Substitutions in an antibody Fv directed against a DUF721 domain-containing protein from Aureispira

Target sequence: MGFDIERENKKLRYRRTNDAPVGSVILRMLKAYGIEDKYFEARAKQLWHETMGPTISGYTQNIYVKNRKLYITISSASLRQEISYSKEKIRTFINEGIGQDFIKAVMIW

Starting Fv: VH: EVQLVESGGGLVKPGGSLKLSCAASGFTSSNYLMSWVRQSPEKRLEWVAEVNQIISSKYYPDTLTGRFTISRDNAKNTLYLEMTSLRSEDTAMYYCASTRKSSEYWGQGTLVTVSA VL: DIVMTQSPSSLAVSVGEKVTMSCRSSQSLLSSDLKNYGVAWFQQKPGQSPKMLIYWASTRASGVPDRFTGSGSGTDFTLTISSVQAEDLAVYYCKQFFYPSTFGGGTKLEIK

In silico complex, binder last:
Amino acid sequence: MGFDIERENKKLRYRRTNDAPVGSVILRMLKAYGIEDKYFEARAKQLWHETMGPTISGYTQNIYVKNRKLYITISSASLRQEISYSKEKIRTFINEGIGQDFIKAVMIW
Amino acid sequence: EVQLVESGGGLVKPGGSLKLSCAASGFTSSNYLMSWVRQSPEKRLEWVAEVNQIISSKYYPDTLTGRFTISRDNAKNTLYLEMTSLRSEDTAMYYCASTRKSSEYWGQGTLVTVSA
Amino acid sequence: DIVMTQSPSSLAVSVGEKVTMSCRSSQSLLSSDLKNYGVAWFQQKPGQSPKMLIYWASTRASGVPDRFTGSGSGTDFTLTISSVQAEDLAVYYCKQFFYPSTFGGGTKLEIK
């Protein structure tokens, strides 16, 4: 789908008188167009690498979102095990950074 | 505004121990990576320890593992570095640093001198 | 451990001159997920703590003047100062951000 979230956000803000939160309208459109996972995947990837530090960032092979689950691939077995004990802390951290309770579970590979 | 203030440095004999403190202020969340970096009299910089605030994990270079311990008191927003079995090569200025996104904050440093 | 080698160890230039200094790593610093390089450049003026100038090889930190440019790829990285100012007197360090993080030995910049 060629949906441009930034352009659609600008259109909504331009046409509305701002009686409703812009975020709630945007969220409904993301869901209707089936691109919610990709939008929040980009945000989660940015949050992860900007805040977890170079050690964890350097061992991170891939981050993706599917069906509201966040998948994180870690190349170090010992670090992967260590991070796995903190799945709920990671879920909370990411959801706080994206501004809503979107991620339902974190999967560490 | 973020501020980091190190303390606890001083003169210590070889084999001794010392505990450094880093008081942090101006942070609005627990998303910061905190670390210790030292600078030798020869001006070489060496990463010493880090703690990730999200997962509470601690990392050290292999050469310092077992002698240095990083810890954090969340209630006091203070980072610590406990150093044991100190050697003359541990003589350095010890900096506390915090990294988040494109921002990196450093304290002024606290001097540790290990000498007979 | 990844070794970071900086050159030259020191140099002296006049105000307004272009300066280029290099940093070489013993292995590739490419982050596969971000498709970017885990290298930063730091400036340490006399009597001060280090200050980050550049991160992810080429991204300028907030408040850093445009005359500072980072570049490079793979194992070879460069910091360029397009027109040196008197206040640029410092030692410049590169740092790689993978575990364990390591610094280069520094390049001392003097102003003639």
């Amino acid at each position: 789908m060629g949906f441009d979230i930034e352009r659609e956000n600008k259109k909504l803000r331009y046409r509305r008188t701002n009686d409703a939160p812009v975020g709630s309208v945007i969220l409904r459109m993301l869901k209707a167009y089936g691109i919610e996972d990709k939008y929040f995947e980009a945000r989660a990837k940015q949050l992860w690498h900007e805040t977890m530090g170079p050690t964890i960032s350097g061992y991170t092979q891939n981050i993706y979102v599917k069906n509201r689950k966040l998948y994180i691939t870690i190349s170090s077995a010992s670090l992967r095990q260590e991070i796995s004990y903190s799945k709920e802390k990671i879920r909370t951290f990411i959801n706080e950074g994206i501004g809503q309770d979107f991620i339902k579970a974190v999967m560490i590979w | 505004e973020v501020q980091l203030v190190e303390s606890g440095g001083g003169l210590v004999k070889p084999g001794g121990s010392l505990k450094l403190s880093c008081a942090a202020s101006g942070f609005t969340s627990s998303n910061y990576l905190m670390s210790w970096v030292r600078q030798s009299p020869e001006k070489r910089l060496e990463w010493v320890a880090e703690v990730n605030q999200i997962i509470s994990s601690k990392y050290y270079p292999d050469t310092l593992t077992g002698r240095f311990t990083i810890s954090r008191d969340n209630a006091k927003n203070t980072l610590y570095l406990e150093m044991t079995s100190l050697r003359s090569e541990d003589t350095a200025m010890y900096y506390c640093a915090s990294t988040r996104k494109s921002s990196e904050y450093w304290g002024q440093g606290t001097l540790v001198t290990v000498s007979a | 451990d990844i070794v970071m080698t900086q050159s030259p160890s020191s140099l002296a230039v006049s105000v307004g001159e272009k300066v280029t200094m290099s940093c070489r790593s013993s292995q590739s610093l490419l982050s596969s997920d971000l498709k970017n390089y885990g290298v930063a450049w730091f400036q340490q003026k006399p009597g001060q703590s280090p200050k980050m100038l550049i991160y992810w090889a080429s991204t300028r930190a907030s408040g850093v003047p445009d005359r500072f440019t980072g570049s490079g790829s793979g194992t070879d990285f460069t910091l360029t100062i397009s027109s040196v100012q008197a206040e640029d007197l410092a030692v410049y360090y590169c740092k790689q951000f993978f575990y364990p993080s390591t610094f280069g030995g520094g390049t001392k910049l003097e102003i003639k």

The site is largely helical, comprising a stretch from K45 to N62 and a second patch from L79 to F93. The light-chain loops lie along the first, while CDR-H2 reaches both. Binder residues carry the prefix H: (heavy) or L: (light) and target residues have none; numbering is sequential along each chain, not by an antibody scheme. All structures and binding effects here are computed predictions, not measurements. Each mutant is built on and compared with the reference, the best design so far, initially the starting Fv.

In H:E50D/H:Y59E/L:S31E/L:F98T, the replaced residues respectively hydrogen-bond to T55, pack against L79, graze S57 and rest on G58. Predicted binding is about unchanged. In a different pose, H:E59 takes over the bond to T55, and L:E31 contacts H49 and hydrogen-bonds to S57, perhaps offsetting the lost aromatic packing.

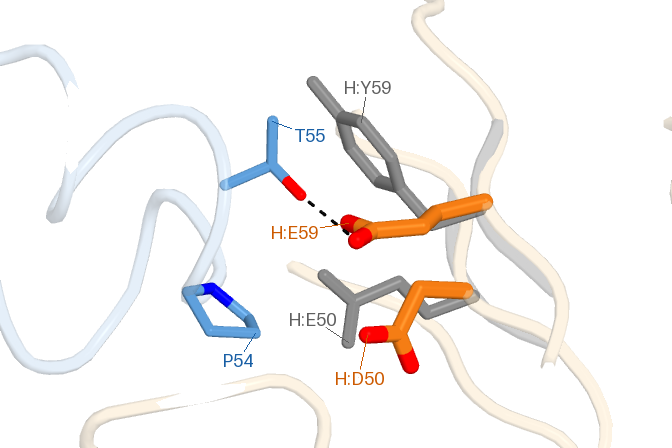
H:Y59E and H:E50D near P54 and T55, with the old binder overlaid on the new pose; old side chains are gray, new ones orange and target residues blue. Each close-up shows one of several predicted models, with close polar atoms joined by dashes; the description keeps to bonds found in a majority of the models.

H:N52P/L:Y99N replaces a CDR-H2 asparagine bonded to the M52 backbone and a CDR-L3 tyrosine lying against T55 and Y59. The mutant is predicted to bind far worse, and no reliable pose emerges. Proline cannot donate a hydrogen bond and may distort the loop, but this pair alone cannot assign the blame.

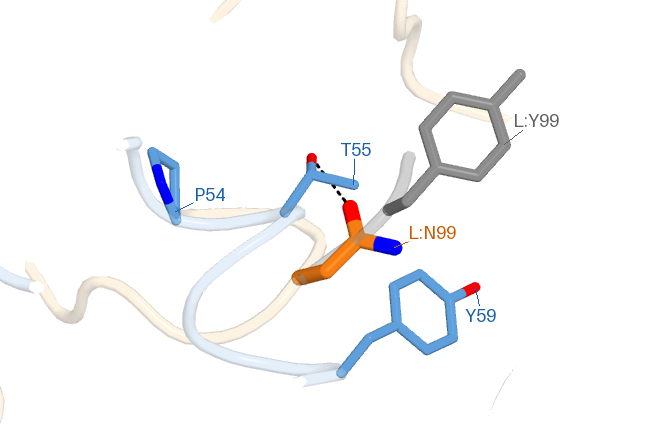
L:Y99N with P54, T55 and Y59.

L:L34M/L:F97M puts methionine at positions that pack against H49 and P54, respectively. The mutant performs much like the reference in silico. Both contacts persist, suggesting that a flexible nonpolar side chain suffices at each.

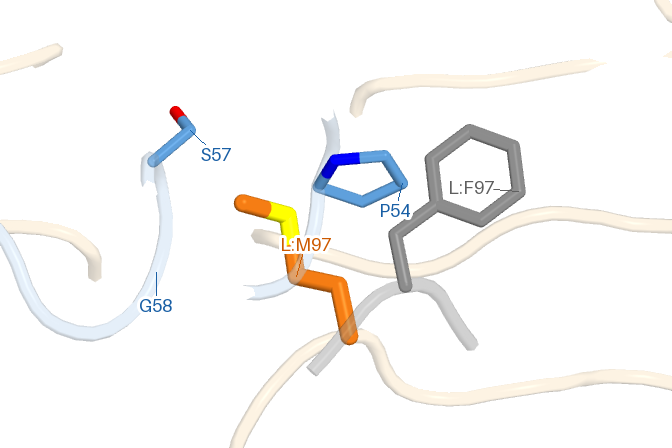
L:F97M with P54, S57 and G58.

H:K58R/L:Y99P alters a lysine that brushes E82 and the tyrosine against T55 and Y59. Little change in affinity is expected. H:R58 makes no lasting contact, while L:P99 covers T55, G58 and Y59 in a shifted pose, so the aromatic ring seems dispensable.

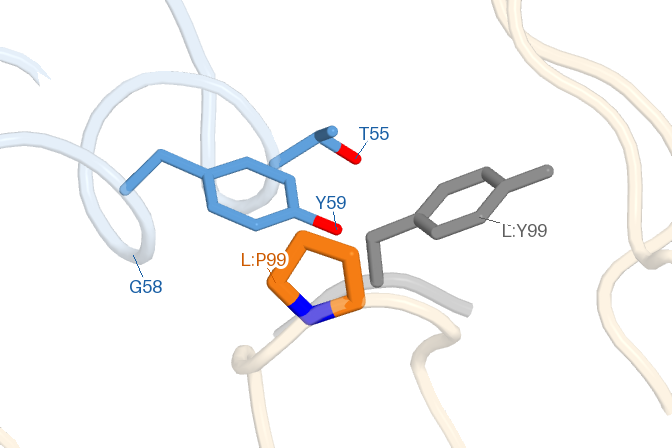
L:Y99P with T55, G58 and Y59.

H:S57N enlarges a CDR-H2 serine resting against E82. This is predicted to leave binding essentially as it was. The asparagine hydrogen-bonds to the E82 backbone, but H:E50 loses its bond to T55, possibly an even trade.

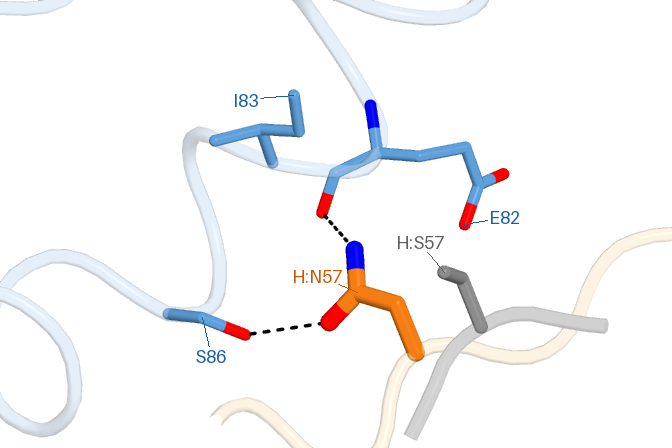
H:S57N with E82, I83 and S86.

H:S57T/L:Y99N revisits the serine beside E82 and the tyrosine on T55 and Y59. The mutant is on a par with the reference in silico. The pose shifts, with H:T57 still against E82 and L:N99 against Y59. Because L:Y99N is tolerated here, H:N52P becomes the likelier cause of the earlier large drop.

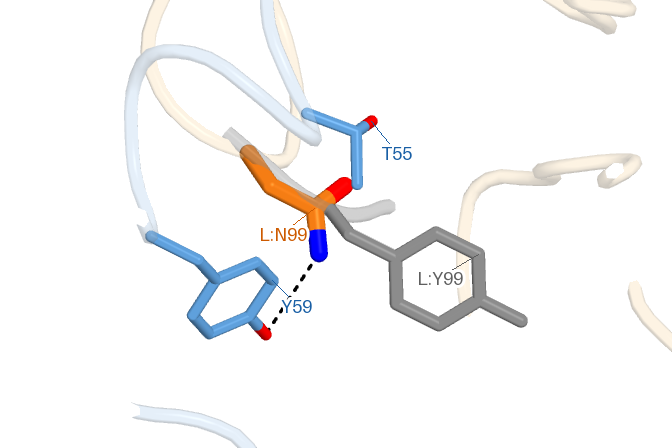
L:Y99N with T55 and Y59.

L:F98L removes a CDR-L3 ring that lies on G58. Predicted affinity hardly moves. In a shifted pose, the leucine reaches H49 and forms a backbone hydrogen bond with G58, while the L:D33 salt bridge to K45 and the H:Y59 contact with L79 disappear. Gains and losses may cancel.

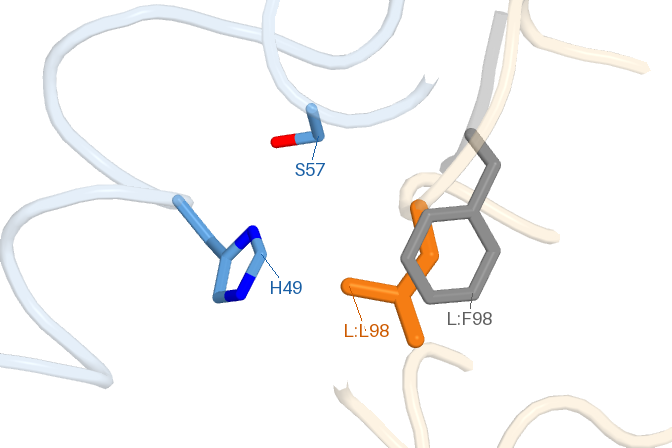
L:F98L with H49 and S57, the old binder overlaid on the new pose.

H:N52W/L:D33Y replaces the asparagine bonded to M52 and a CDR-L1 aspartate that pairs with K45, hydrogen-bonds to H49 and lies along T60, Q61 and N62. The pair is expected to reduce affinity sharply. The complex cannot be modeled with confidence. Bulky rings may crowd these polar contacts, and tyrosine lacks the charge that complements K45; either substitution could be responsible.

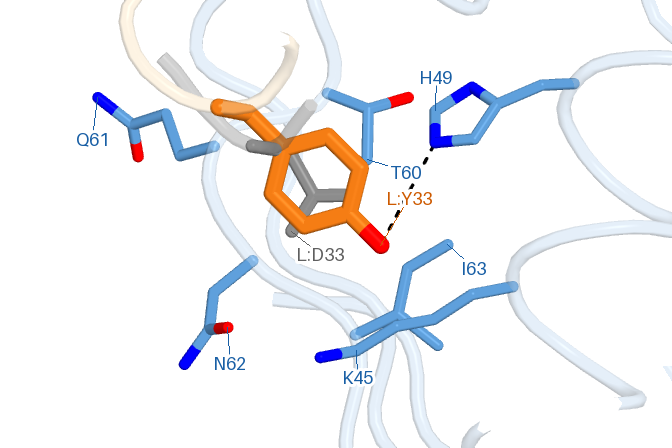
L:D33Y with K45, H49 and T60 to I63.

L:S101H changes a CDR-L3 serine that has no consistent contact with the target. It is predicted to strengthen binding, and the mutant becomes the reference. The histidine packs against T55 and hydrogen-bonds to it, while H:E50 gives up its own bond to that residue. The pose shifts, and H:S56 gains a bond to K89. The longer side chain probably helps by spanning a gap that serine cannot, offering both a polar partner and a packing surface.

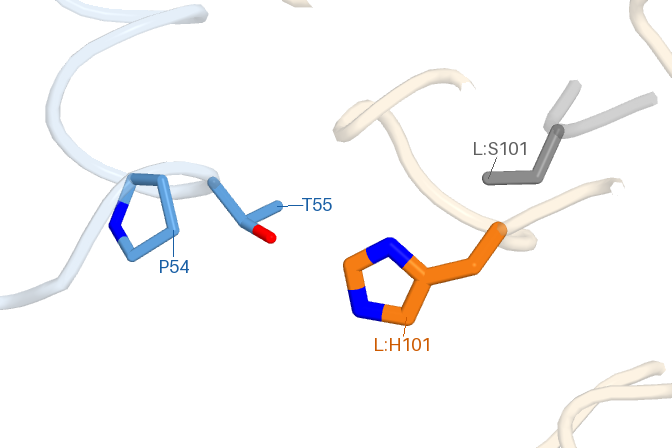
L:S101H with P54 and T55.

H:S30A removes a hydroxyl from a CDR-H1 position that does not steadily touch the target. No appreciable effect on binding is predicted. The alanine likewise stays clear, and the loss of H:Y32 packing on T51 apparently costs little.

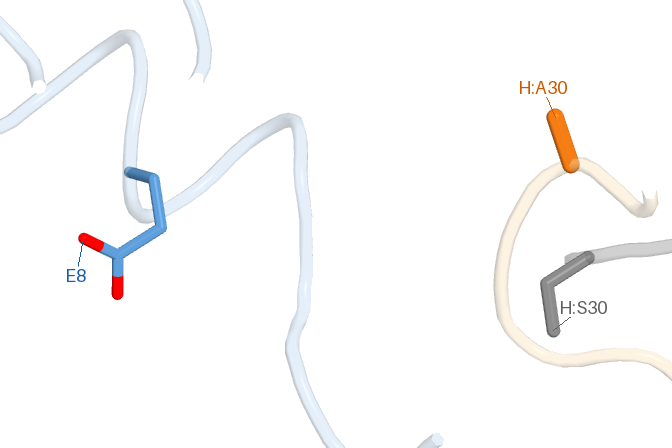
H:S30A with E8.

H:Y32I replaces that CDR-H1 tyrosine against T51. The mutant roughly matches the reference in silico. Isoleucine only skims T51, and H:I55 loses its bond to S86 and contact with I90, but new hydrogen bonds from H:S57 to E82 and L:D33 to the I63 backbone may compensate.

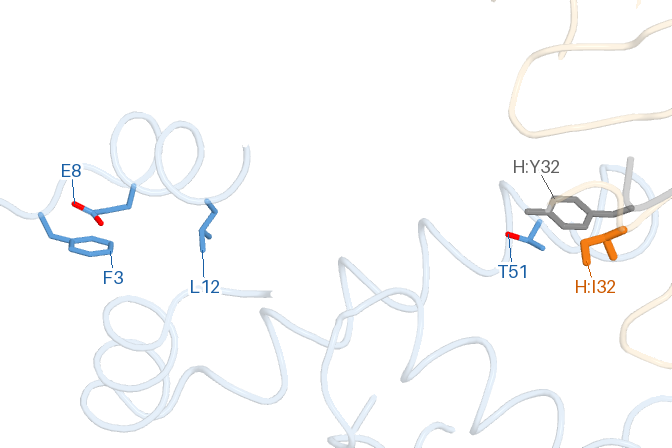
H:Y32I with F3, E8, L12 and T51.

H:I55T/H:S56D/H:Y59H/L:S31L alters an isoleucine against M52, S86 and I90, a serine bonded to K89, a tyrosine on L79 and E82, and a CDR-L1 serine bonded to the S57 backbone. The combination is predicted to bind worse. H:T55 keeps only S86, H:D56 does not engage K89, and H:H59 bonds to E82 but leaves L79. L:L31 still touches G58 but has no hydroxyl for S57. Reduced nonpolar packing and lost hydrogen bonds may both contribute.

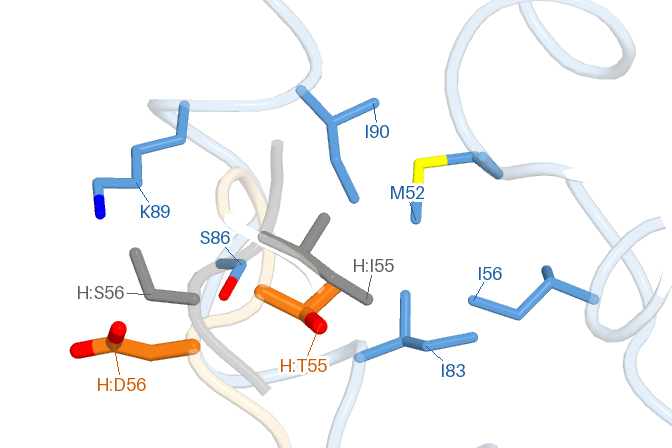
H:I55T and H:S56D with M52, I56, I83, S86, K89 and I90.

H:S56T/H:K101S/L:S31K/L:S32T changes the serines bonded to K89 and S57, along with a CDR-H3 lysine grazing E50 and a CDR-L1 serine grazing T60 and Q61. This mutant underperforms in silico. The pose shifts, both hydrogen bonds vanish, and none of the new side chains makes firm contact. Small serines may fit these spots better, though no substitution is isolated.

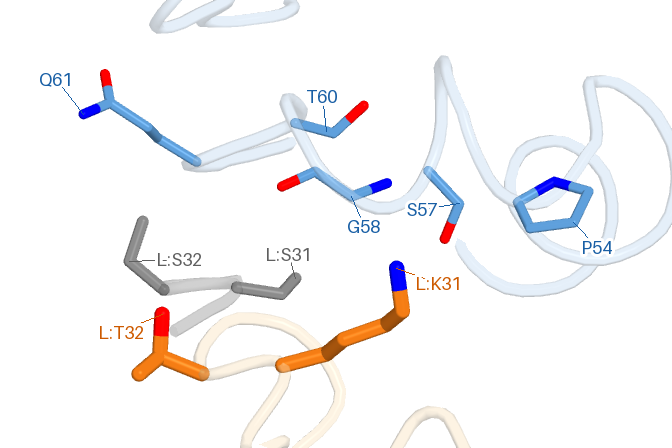
L:S31K and L:S32T with P54, S57, G58, T60 and Q61.

L:D33E/L:G38V lengthens the acid that engages K45, H49 and the T60 to N62 segment, and adds a side chain at a CDR-L1 glycine with no stable contact. The pair is expected to enhance affinity greatly and is carried forward in the new reference. L:E33 retains the salt bridge and hydrogen bonds while extending to I63, and L:V38 packs on G58. H:S57 also gains a bond to E82. The extra methylene may improve the acid's reach, and valine may fill space over a target glycine, but their shares are unresolved.

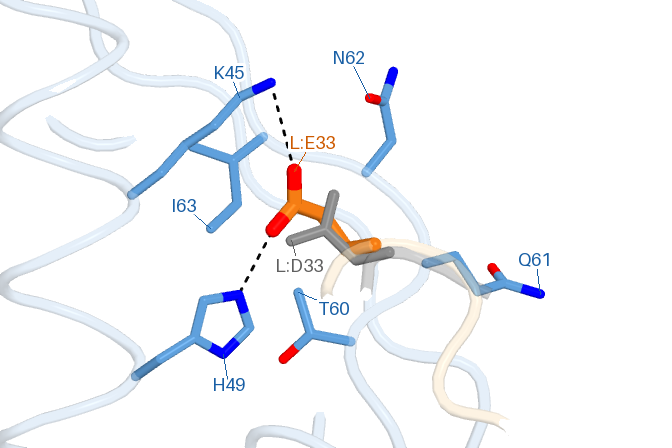
L:D33E with K45, H49 and T60 to I63.

H:S56R replaces the serine hydrogen-bonded to K89. Binding is predicted to stay about level. The arginine brings a positive charge close to the lysine, and the contacts do not explain why this carries no evident penalty. It does suggest that the K89 bond is not essential.

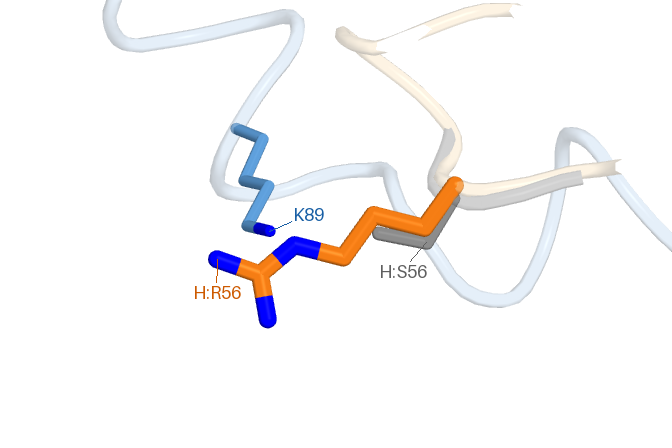
H:S56R with K89.

H:Q53D/H:S102Y/L:S32P/L:F97Y changes a glutamine brushing K89, a CDR-H3 serine without steady contact, the serine grazing T60 and Q61, and a phenylalanine that packs on P54 and bonds to T55 through backbone. The mutant outperforms the reference in silico and replaces it. H:Y102 now packs against H49 and E50, and L:P32 against Q61, while H:D53 and L:Y97 behave much like their predecessors. The added packing is a plausible source of the gain, although no single substitution can be credited.

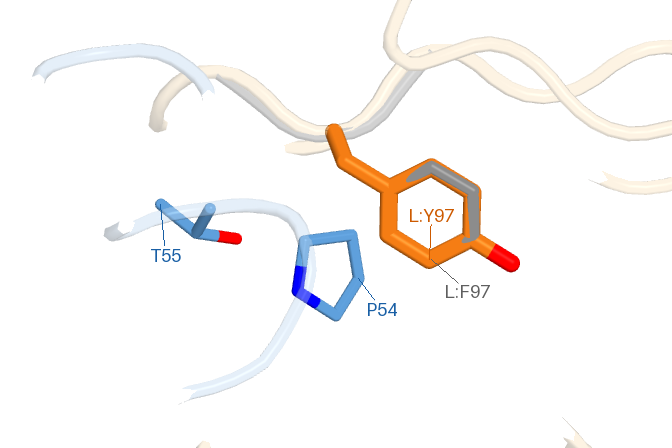
L:F97Y with P54 and T55.

H:L33E/L:P32E/L:E33V/L:F98I replaces a CDR-H1 leucine skimming T51 to G53, the proline on Q61, the glutamate paired with K45 and H49, and the phenylalanine on G58 and Y59. These changes are predicted to weaken binding severely, leaving no dependable pose. Valine can form neither the salt bridge nor a side-chain hydrogen bond. As with L:D33Y, loss of this acid is a likely contributor, but it is never tested alone.

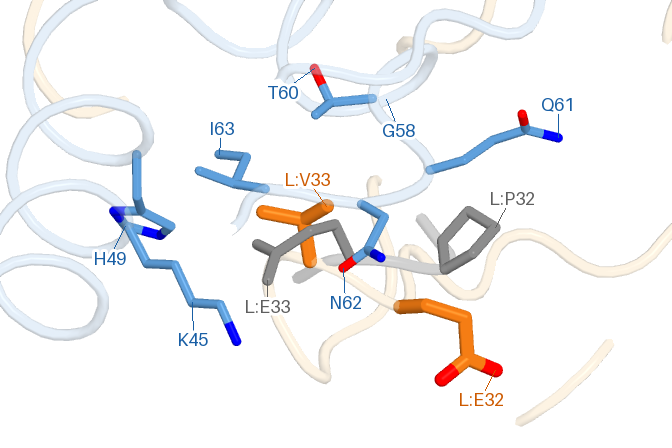
L:E33V and L:P32E with K45, H49, G58 and T60 to I63.

The best design overall carries H:Q53D/H:S102Y/L:S32P/L:D33E/L:G38V/L:F97Y/L:S101H. It has a confidently modeled interface and is predicted to bind far better than the starting Fv.

Final Fv: VH: EVQLVESGGGLVKPGGSLKLSCAASGFTSSNYLMSWVRQSPEKRLEWVAEVNDIISSKYYPDTLTGRFTISRDNAKNTLYLEMTSLRSEDTAMYYCASTRKYSEYWGQGTLVTVSA VL: DIVMTQSPSSLAVSVGEKVTMSCRSSQSLLSPELKNYVVAWFQQKPGQSPKMLIYWASTRASGVPDRFTGSGSGTDFTLTISSVQAEDLAVYYCKQYFYPHTFGGGTKLEIK

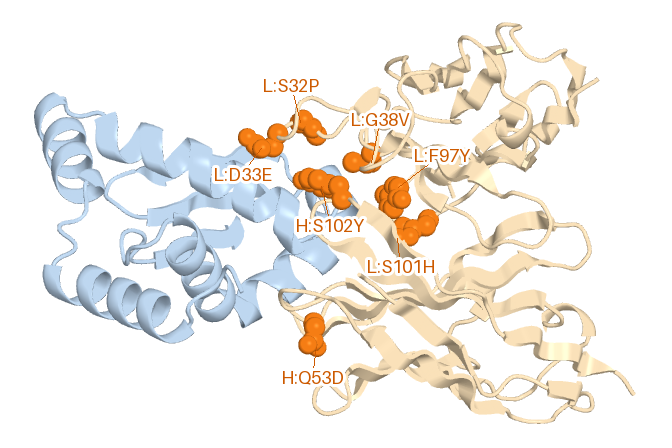
The final complex, with the target pale blue, the binder pale orange and side chains that differ from the start as orange spheres.

For this target, the predictions favor an acid at L:33, glutamate in the best design, to meet K45 and H49 and lie along T60 to I63. They favor histidine at L:101 against T55 and, as parts of combined changes, valine at L:38 over G58, proline at L:32 against Q61 and tyrosine at H:102 over H49 and E50. Nonpolar side chains at H:54 and H:55 cover M52, I83 and F93, while serines at L:31, H:56 and H:57 supply hydrogen bonds to S57, K89 and E82. L:34 and L:97 to L:99 provide packing but accept some variation.

The predictions argue against removing the L:33 acid, placing proline or tryptophan at H:52, or trading away the CDR-H2 packing and the L:31 hydrogen bond together. Each of these cautions rests on mutants with several substitutions.